Researcher: A glutamate juts from a helix of our target, right where the nanobody's CDR2 and CDR3 loops meet. The target is Rof, a transcriptional antiterminator from Gammaproteobacteria.

Its sequence is: MSSNDYQPISCDLHSEYELLAMHRKPVTVQYLDDQGAEQHFQGIIKDLVTRDGAEYMQLEGEDGTLEVRLDRIERVRKH

The starting nanobody is: QVQLQESGGGLVQAGGSLRLSCAASGHTDIIAIVGWFRQAPGKEREFVGAILWDTGGTSYADSVKDRFTISRDNAKNTVYLEMNNLKPEDTAVYYCAAVDFLIWNWGDIGGYAYWGQGTQVTVSS

Structure prediction before any mutation:
């Protein structure tokens, strides 16, 4: 599924996310869901993937998994 | 849980150089971004530039781009602001500040939770 409205994040921010994933740093991600509502997920970044012109963060936590488009992420707090 | 202290301010002639330091202490492992802000008399505090704590990426306000450089000393938990070719309009109190999460807009003052007390920089003509 293509996302024509995706706005790429900066390379610097992407590199920060890559470092967090590589070191398995626990994070809390604050993001907007498909309805525009603020959501939080606590877990570990497992991968950053590109699909149909958009970039996604894949996370794994105690209560399940999350995939979120990078431009929907508002804050990432490391723990 | 994070304390910041600026140093290195002073009086300098126009065209001169000055290096400010921002020493971080406490729970420095939670720092994600360190920013520099400045406030001239009667004006609002404005963004100067910032550095990512872990990777060293930098961003600068247009007014100081190519004249100011931000760097970090990994061994000392210290961030520097190197100011070159100073102008009278650079006269201000300079503050360092820190954010404990990664955000899109590094210049968003509302994201900065930890602040130093400021150091005065005065550029004479």
């Amino acid at each position: 599924m293509s996302s024509n409205d995706y706005q790429p994040i900066s390379c610097d921010l992407h590199s920060e996310y890559e470092l967090l994933a590589m070191h398995r740093k626990p994070v809390t991600v604050q993001y907007l869901d498909d309805q525009g509502a603020e959501q939080h997920f606590q877990g570990i970044i497992k991968d950053l993937v590109t699909r149909d012109g958009a970039e996604y963060m894949q996370l794994e936590g105690e209560d399940g998994t999350l995939e979120v488009r990078l431009d929907r992420i508002e804050r990432v707090r490391k723990h | 849980q994070v304390q910041l202290q600026e140093s290195g301010g002073g009086l300098v002639q126009a065209g001169g150089s000055l290096r400010l330091s921002c020493a971080a202490s406490g729970h420095t492992d939670i720092i994600a971004i360190v920013g520099w802000f400045r406030q001239a008399p009667g004006k609002e505090r404005e963004f100067v530039g910032a550095i990512l704590w872990d990777t060293g990426g930098t961003s600068y306000a247009d007014s100081v781009k190519d004249r100011f450089t931000i760097s970090r000393d990994n061994a000392k938990n210290t961030v520097y602001l190197e100011m070159n070719n100073l102008k009278p309009e650079d006269t201000a109190v300079y503050y360092c500040a820190a954010v404990d999460f990664l955000i899109w807009n590094w210049g968003d003052i509302g994201g900065y939770a930890y602040w130093g007390q400021g150091t005065q920089v005065t550029v004479s003509s």

How do they fit together?

Modeller: Every structure and outcome here comes from computation, not from laboratory measurement. Numbering runs sequentially along each chain, without an antibody scheme.

That glutamate is Rof's E16. In the binder's CDR2, L52 rests against it, T55 hydrogen-bonds to it, and D54 lies near it while forming a salt bridge with Rof's K78. In CDR3, D100, F101 and L102 follow the target strand containing R75, V76 and R77, while W104 meets Rof's I9, D71 and I73, and W106 meets its D12. CDR1 reaches K78 through the backbone of I31. Each round is compared with the baseline, the best design so far.

Researcher: What happens with D100T and L102R together in CDR3?

Modeller: Predicted affinity is much lower, so the starting design remains the baseline. D100 normally forms a salt bridge with Rof's R77, and L102 nestles among its L13, E16, Y17 and V76. The variant cannot be placed reliably, so its contacts are unknown. Losing a charge pair or burying an arginine could each be costly, but this round cannot separate them.

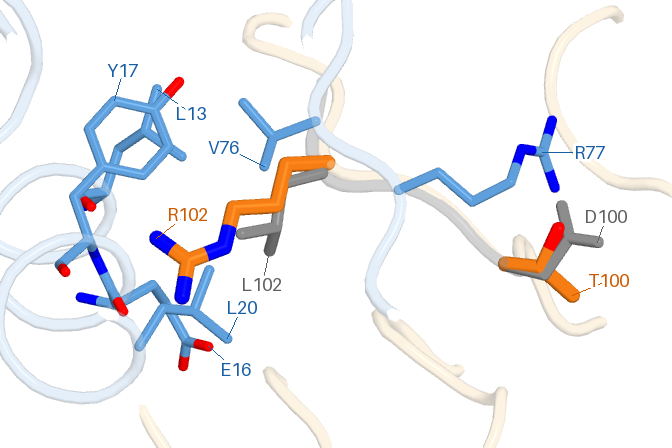
D100T and L102R, laid onto the earlier pose near Rof's L13, E16, Y17, V76 and R77, with old side chains gray, new ones orange and target residues blue. Throughout, dashed lines are the polar contacts of just the one model drawn; a bond that most other predictions lack is treated as absent in the text.

Researcher: And I103F, in the same loop?

Modeller: It gives much higher predicted affinity and becomes the baseline. Isoleucine only grazes Rof's L13, E74 and R75, and phenylalanine only grazes E74. The binder's W104 also loses its packing against Rof's I9. These contacts do not explain so large a gain.

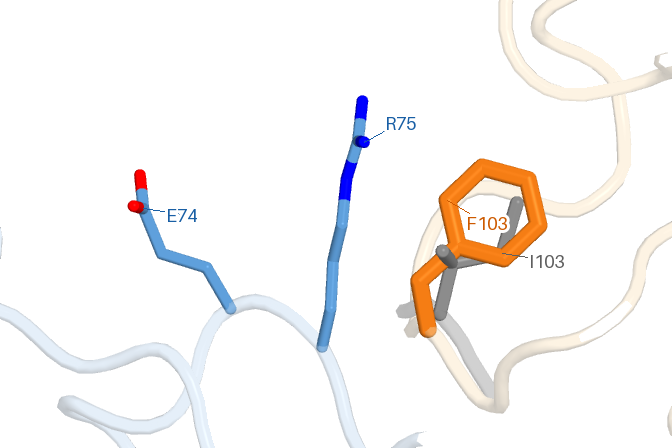
I103F beside Rof's E74 and R75.

Researcher: What does I30S do in CDR1?

Modeller: Predicted affinity is lower, and I30 stays. Either residue makes just glancing contact with Rof's K78, and the neighbouring binder residue D29 gains a backbone hydrogen bond to that lysine. Nothing there accounts for the drop.

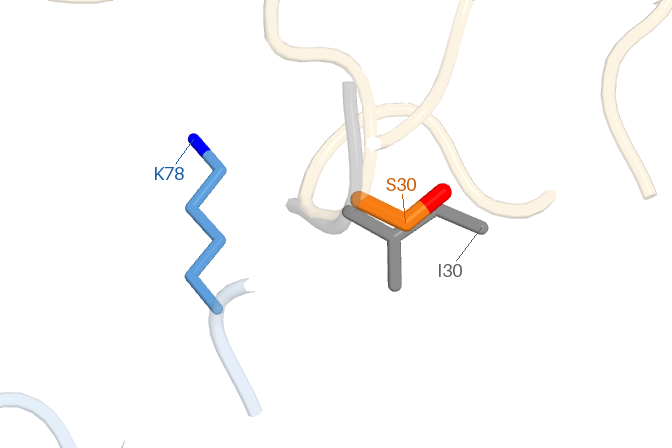
I30S near Rof's K78.

Researcher: How does L102N fare in CDR3?

Modeller: Far lower in predicted affinity, so leucine is kept. L102 lies against Rof's L13, E16 and Y17 while its backbone pairs with that of V76. With asparagine, no dependable binding arrangement emerges. It is similar in size but polar, which suggests that this patch favors a hydrophobic side chain.

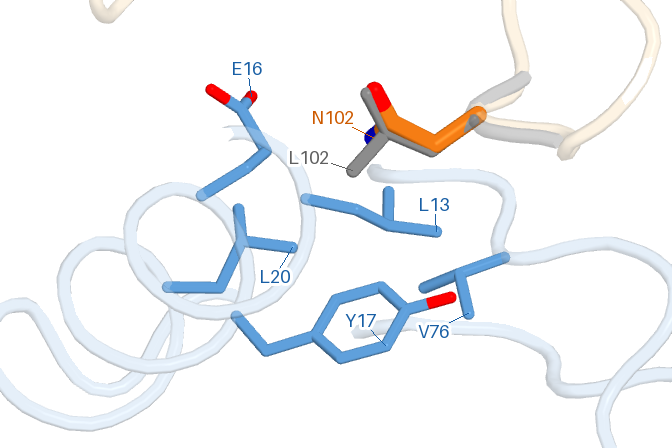
L102N among Rof's L13, E16, Y17, L20 and V76.

Researcher: What about T55I in CDR2?

Modeller: That lowers predicted affinity and is dropped. Threonine rests on Rof's E16 and hydrogen-bonds to it through both backbone and side chain. Isoleucine touches Rof's D12 and E16 but makes neither bond. It has no hydroxyl to offer the carboxylate, and nonpolar contact appears to be a poor substitute.

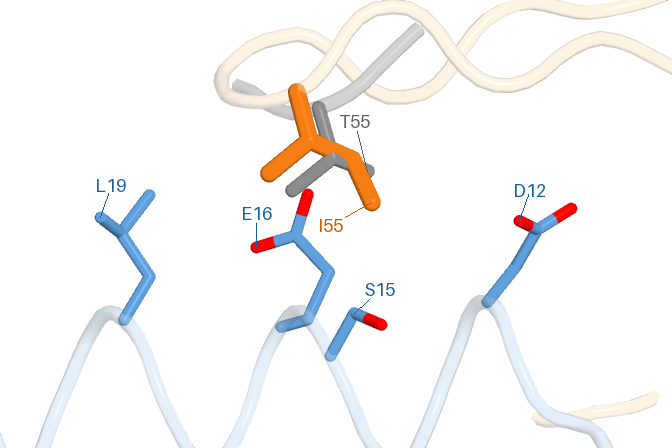
T55I with Rof's D12, S15, E16 and L19.

Researcher: Suppose L52G in CDR2 comes with F101Y in CDR3.

Modeller: Predicted affinity is higher, and both join I103F in the baseline. Tyrosine keeps phenylalanine's contact with Rof's R75 and R77 and adds a hydrogen bond to R75. Glycine gives up leucine's packing against Rof's D12 and E16, only brushing the latter. Elsewhere, the binder's T55 settles against the target's S15 and L19, and W104 reaches its Q7. The new bond or the extra room in CDR2 might help, but neither mutation can be credited alone.

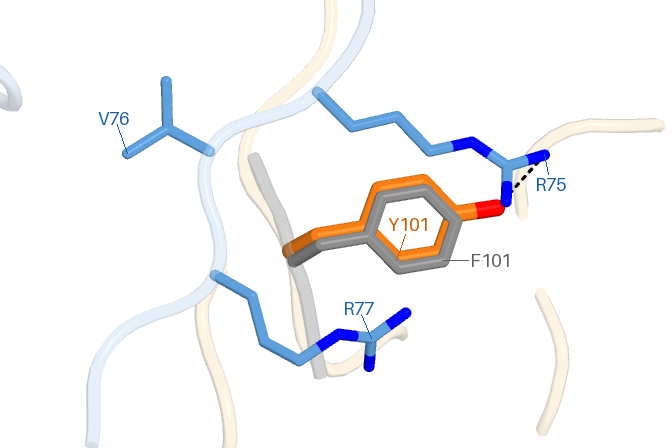
F101Y beside Rof's R75, V76 and R77.

Researcher: What comes of D54W in CDR2 with W106F in CDR3?

Modeller: The pair makes predicted affinity much lower, and neither is kept. Tryptophan at 54 lies against Rof's L19 and K78, removing an acid from beside E16 but also the salt bridge to K78. The binder's W106 spans Rof's D12, L13 and E16, whereas the smaller phenylalanine reaches only L13. The binder's I31 and T55 also lose their backbone hydrogen bonds, and T55 leaves Rof's S15. The disturbance extends across the loops, and either mutation could be responsible.

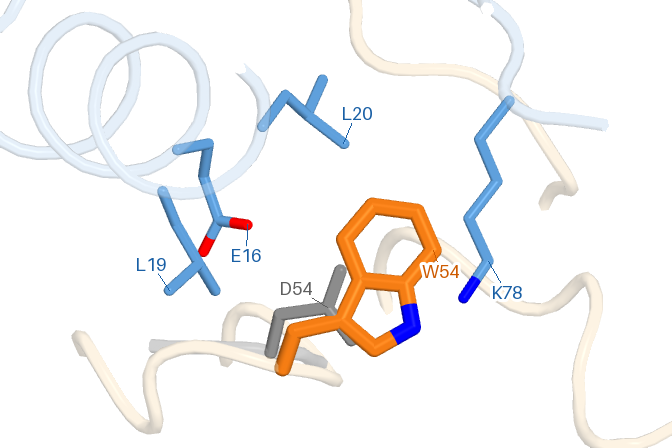
D54W with Rof's E16, L19, L20 and K78.

Researcher: And G52R in CDR2?

Modeller: Predicted affinity comes out far lower, so glycine stays. It scarcely meets Rof's E16, and the arginine variant has no trustworthy placement to compare. A positive charge looks attractive near Rof's D12 and E16, but such a long side chain may not fit there.

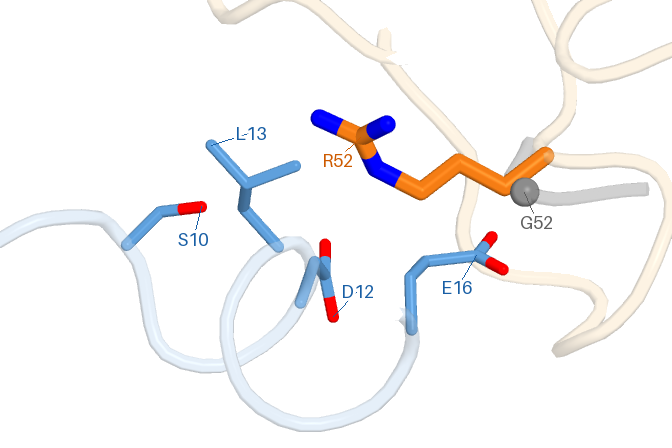
G52R near Rof's S10, D12, L13 and E16.

Researcher: What is the effect of A32S in CDR1?

Modeller: Predicted affinity is essentially unchanged, and the baseline keeps alanine. A32 has no consistent contact with the target, and serine only skims Rof's K78, so the added hydroxyl seems to have little to do.

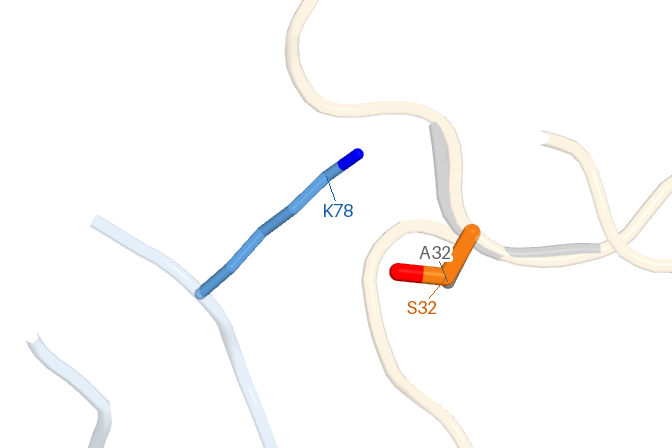
A32S near Rof's K78.

Researcher: How about I31L in CDR1 together with Y101R in CDR3?

Modeller: Much lower predicted affinity, so both are set aside. Leucine preserves the backbone hydrogen bond from position 31 to Rof's K78. Arginine still lies along Rof's R75 and R77, but loses tyrosine's hydrogen bond to R75 and brings positive charge close to R77. The binder's D100 also loses its salt bridge to R77. Repulsion is a plausible cause, though I31L cannot be ruled out.

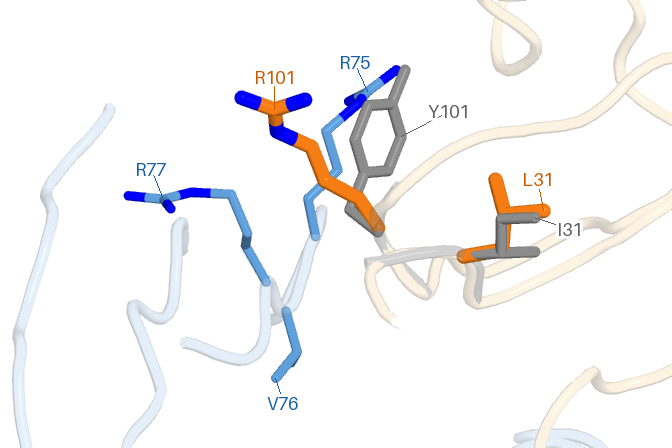
Y101R and I31L, with Rof's R75, V76 and R77.

Researcher: Where does L102W leave the CDR3 interface?

Modeller: Predicted affinity is lower, and leucine remains. Tryptophan keeps the backbone pairing with Rof's V76 and the contact with L13 and E16. It also hydrogen-bonds to E16 and reaches L20 and K78, but leaves Y17. The binder's D54 gains a backbone bond to E16 too. Despite these additions, the bulky ring probably fits the patch less well than leucine.

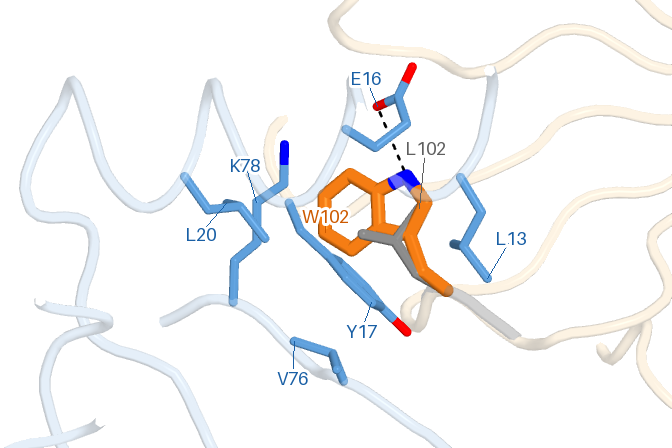
L102W among Rof's L13, E16, Y17, L20, V76 and K78.

Researcher: What if G52S in CDR2 is combined with Y101I in CDR3?

Modeller: Predicted affinity ends up far lower, and the baseline stands. Serine hydrogen-bonds to Rof's E16, which glycine hardly reaches. Isoleucine stays against Rof's R75 and R77 without tyrosine's hydrogen bond. Other binder residues shift: D100 gains packing with R77 and a backbone bond with K78, T55 loses its backbone bond to E16, L102 leaves L13, and W104 trades Q7 for L13. The lost hydrogen bonds may matter, but the two mutations' effects cannot be disentangled.

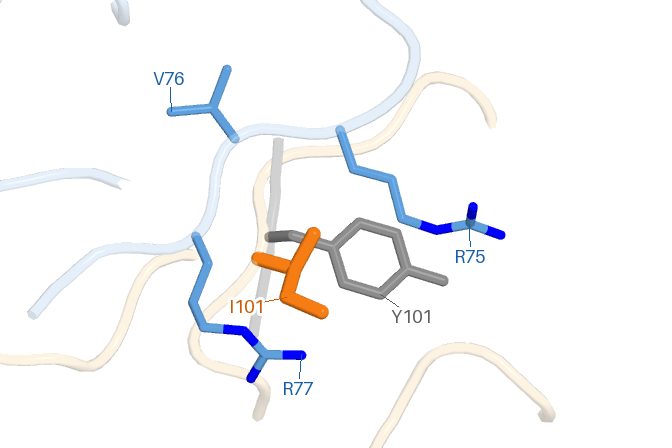
Y101I beside Rof's R75, V76 and R77.

Researcher: What does T55D do in CDR2?

Modeller: It leaves predicted affinity much lower and is not kept. Aspartate retains threonine's contact with Rof's S15, E16 and L19, and the backbone bond to E16. However, the side-chain hydrogen bond gives way to a negative charge beside that glutamate, and the binder's W104 loses Rof's Q7. Together with T55I, this suggests that losing the hydroxyl hurts and adding repulsion hurts more.

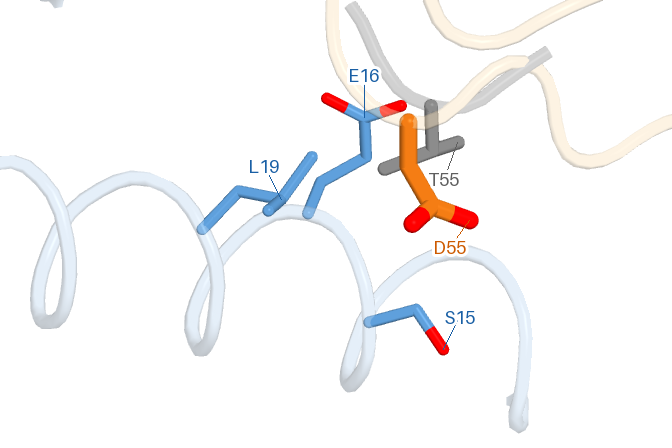
T55D with Rof's S15, E16 and L19.

Researcher: And F103S in CDR3?

Modeller: Predicted affinity is far lower, so phenylalanine stays. The ring only brushes Rof's L13 and E74, and serine is just as marginal against V76 and R77. Direct contacts again explain little. Since phenylalanine outperforms both isoleucine and serine, it may help shape CDR3, but that is an inference.

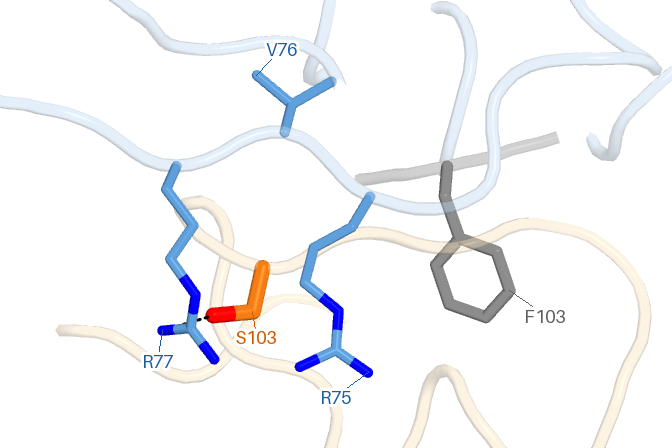
F103S near Rof's R75, V76 and R77, with the old binder laid onto the new pose.

Researcher: How does D29E fare in CDR1?

Modeller: Predicted affinity holds about level, and D29 is retained. Both acids make only slight contact with Rof's K78, so the extra length apparently changes little.

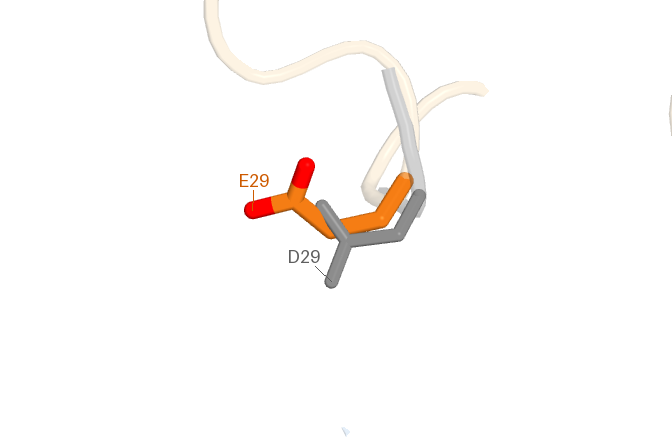
D29E, with no target residue close enough to be drawn.

Researcher: What happens with W104R in CDR3?

Modeller: Predicted affinity is higher, and the mutation enters the baseline. Tryptophan lies against Rof's Q7, I9 and D71. Arginine keeps I9 and D71, exchanges Q7 for L13, hydrogen-bonds to the backbones of D71 and I73, and forms a salt bridge with E74. Its hydrocarbon stem can still pack while its charged tip meets carbonyls and an acid, which probably suits this mixed surface better.

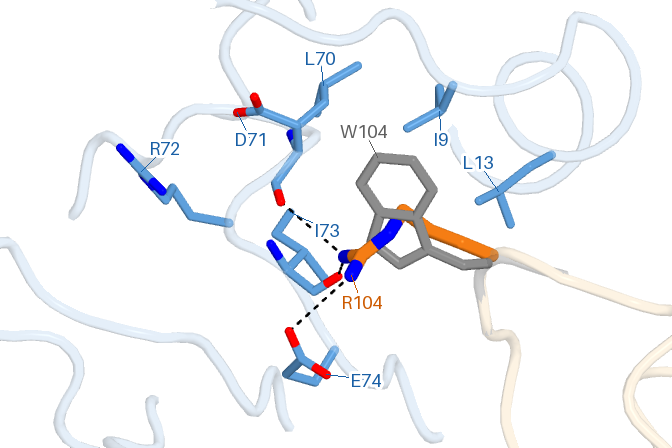
W104R among Rof's I9, L13, D71, I73 and E74.

Researcher: What does I30S in CDR1 do on this baseline?

Modeller: There is no appreciable change in predicted affinity, and isoleucine stays. As before, both residues merely graze Rof's K78. The same mutation is unfavorable on the earlier baseline, so its effect seems to depend on the surrounding sequence, in a way the contacts do not reveal.

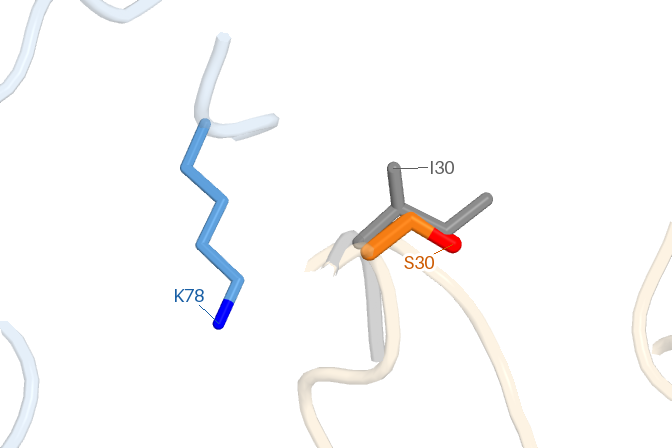
I30S beside Rof's K78.

Researcher: And L102E in CDR3?

Modeller: Predicted affinity is lower, so leucine is kept. Glutamate maintains the backbone pairing with Rof's V76 and lies against E16, Y17 and V76, but loses L13 and sets its charge near E16. Elsewhere in the binder, T55 loses its backbone bond to E16, R104 its salt bridge to E74, and W106 its contact with L13. An acid seems poorly matched to a hydrophobic patch bordered by another acid.

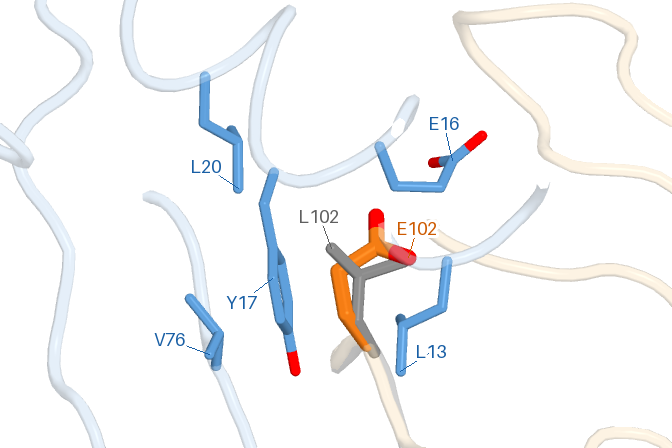
L102E among Rof's L13, E16, Y17, L20 and V76.

Researcher: Which design is best overall?

Modeller: The one carrying L52G, F101Y, I103F and W104R. Its predicted affinity is much higher than the starting design's, and its interface is modelled with confidence.

Its sequence is: QVQLQESGGGLVQAGGSLRLSCAASGHTDIIAIVGWFRQAPGKEREFVGAIGWDTGGTSYADSVKDRFTISRDNAKNTVYLEMNNLKPEDTAVYYCAAVDYLFRNWGDIGGYAYWGQGTQVTVSS

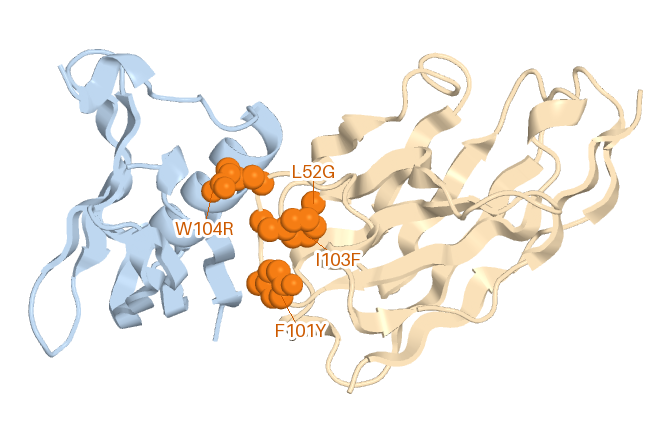
The whole final complex, with Rof pale blue, the binder pale orange and the side chains that differ from the start as orange spheres.

Researcher: So what does this target want from a binder?

Modeller: The predictions favor a CDR3 that pairs with Rof's strand and complements its charges. Leucine is the preferred residue among those tried at 102, resting on Rof's L13, E16 and Y17 with its backbone bonded to V76. Around it, they favor phenylalanine at 103, despite its scant contact, and arginine at 104, facing Rof's E74 and nearby backbone carbonyls. In CDR2, they favor threonine at 55, with its hydroxyl offered to Rof's E16.

The best design also uses the binder's D100 and D54 to pair with Rof's R77 and K78, Y101 to bond with R75, W106 to cover the helix, and a small glycine at 52. Support for these choices comes largely from paired mutations, so it is less certain. CDR1 holds K78 through the backbones of D29 and I31, and no side-chain change tried in that loop improves the prediction.

The predictions disfavor polar or oversized residues at 102, acids at 55 or 102 beside Rof's E16, serine at 103, arginine at 52 and, more tentatively, positive charge at 101 beside Rof's arginines.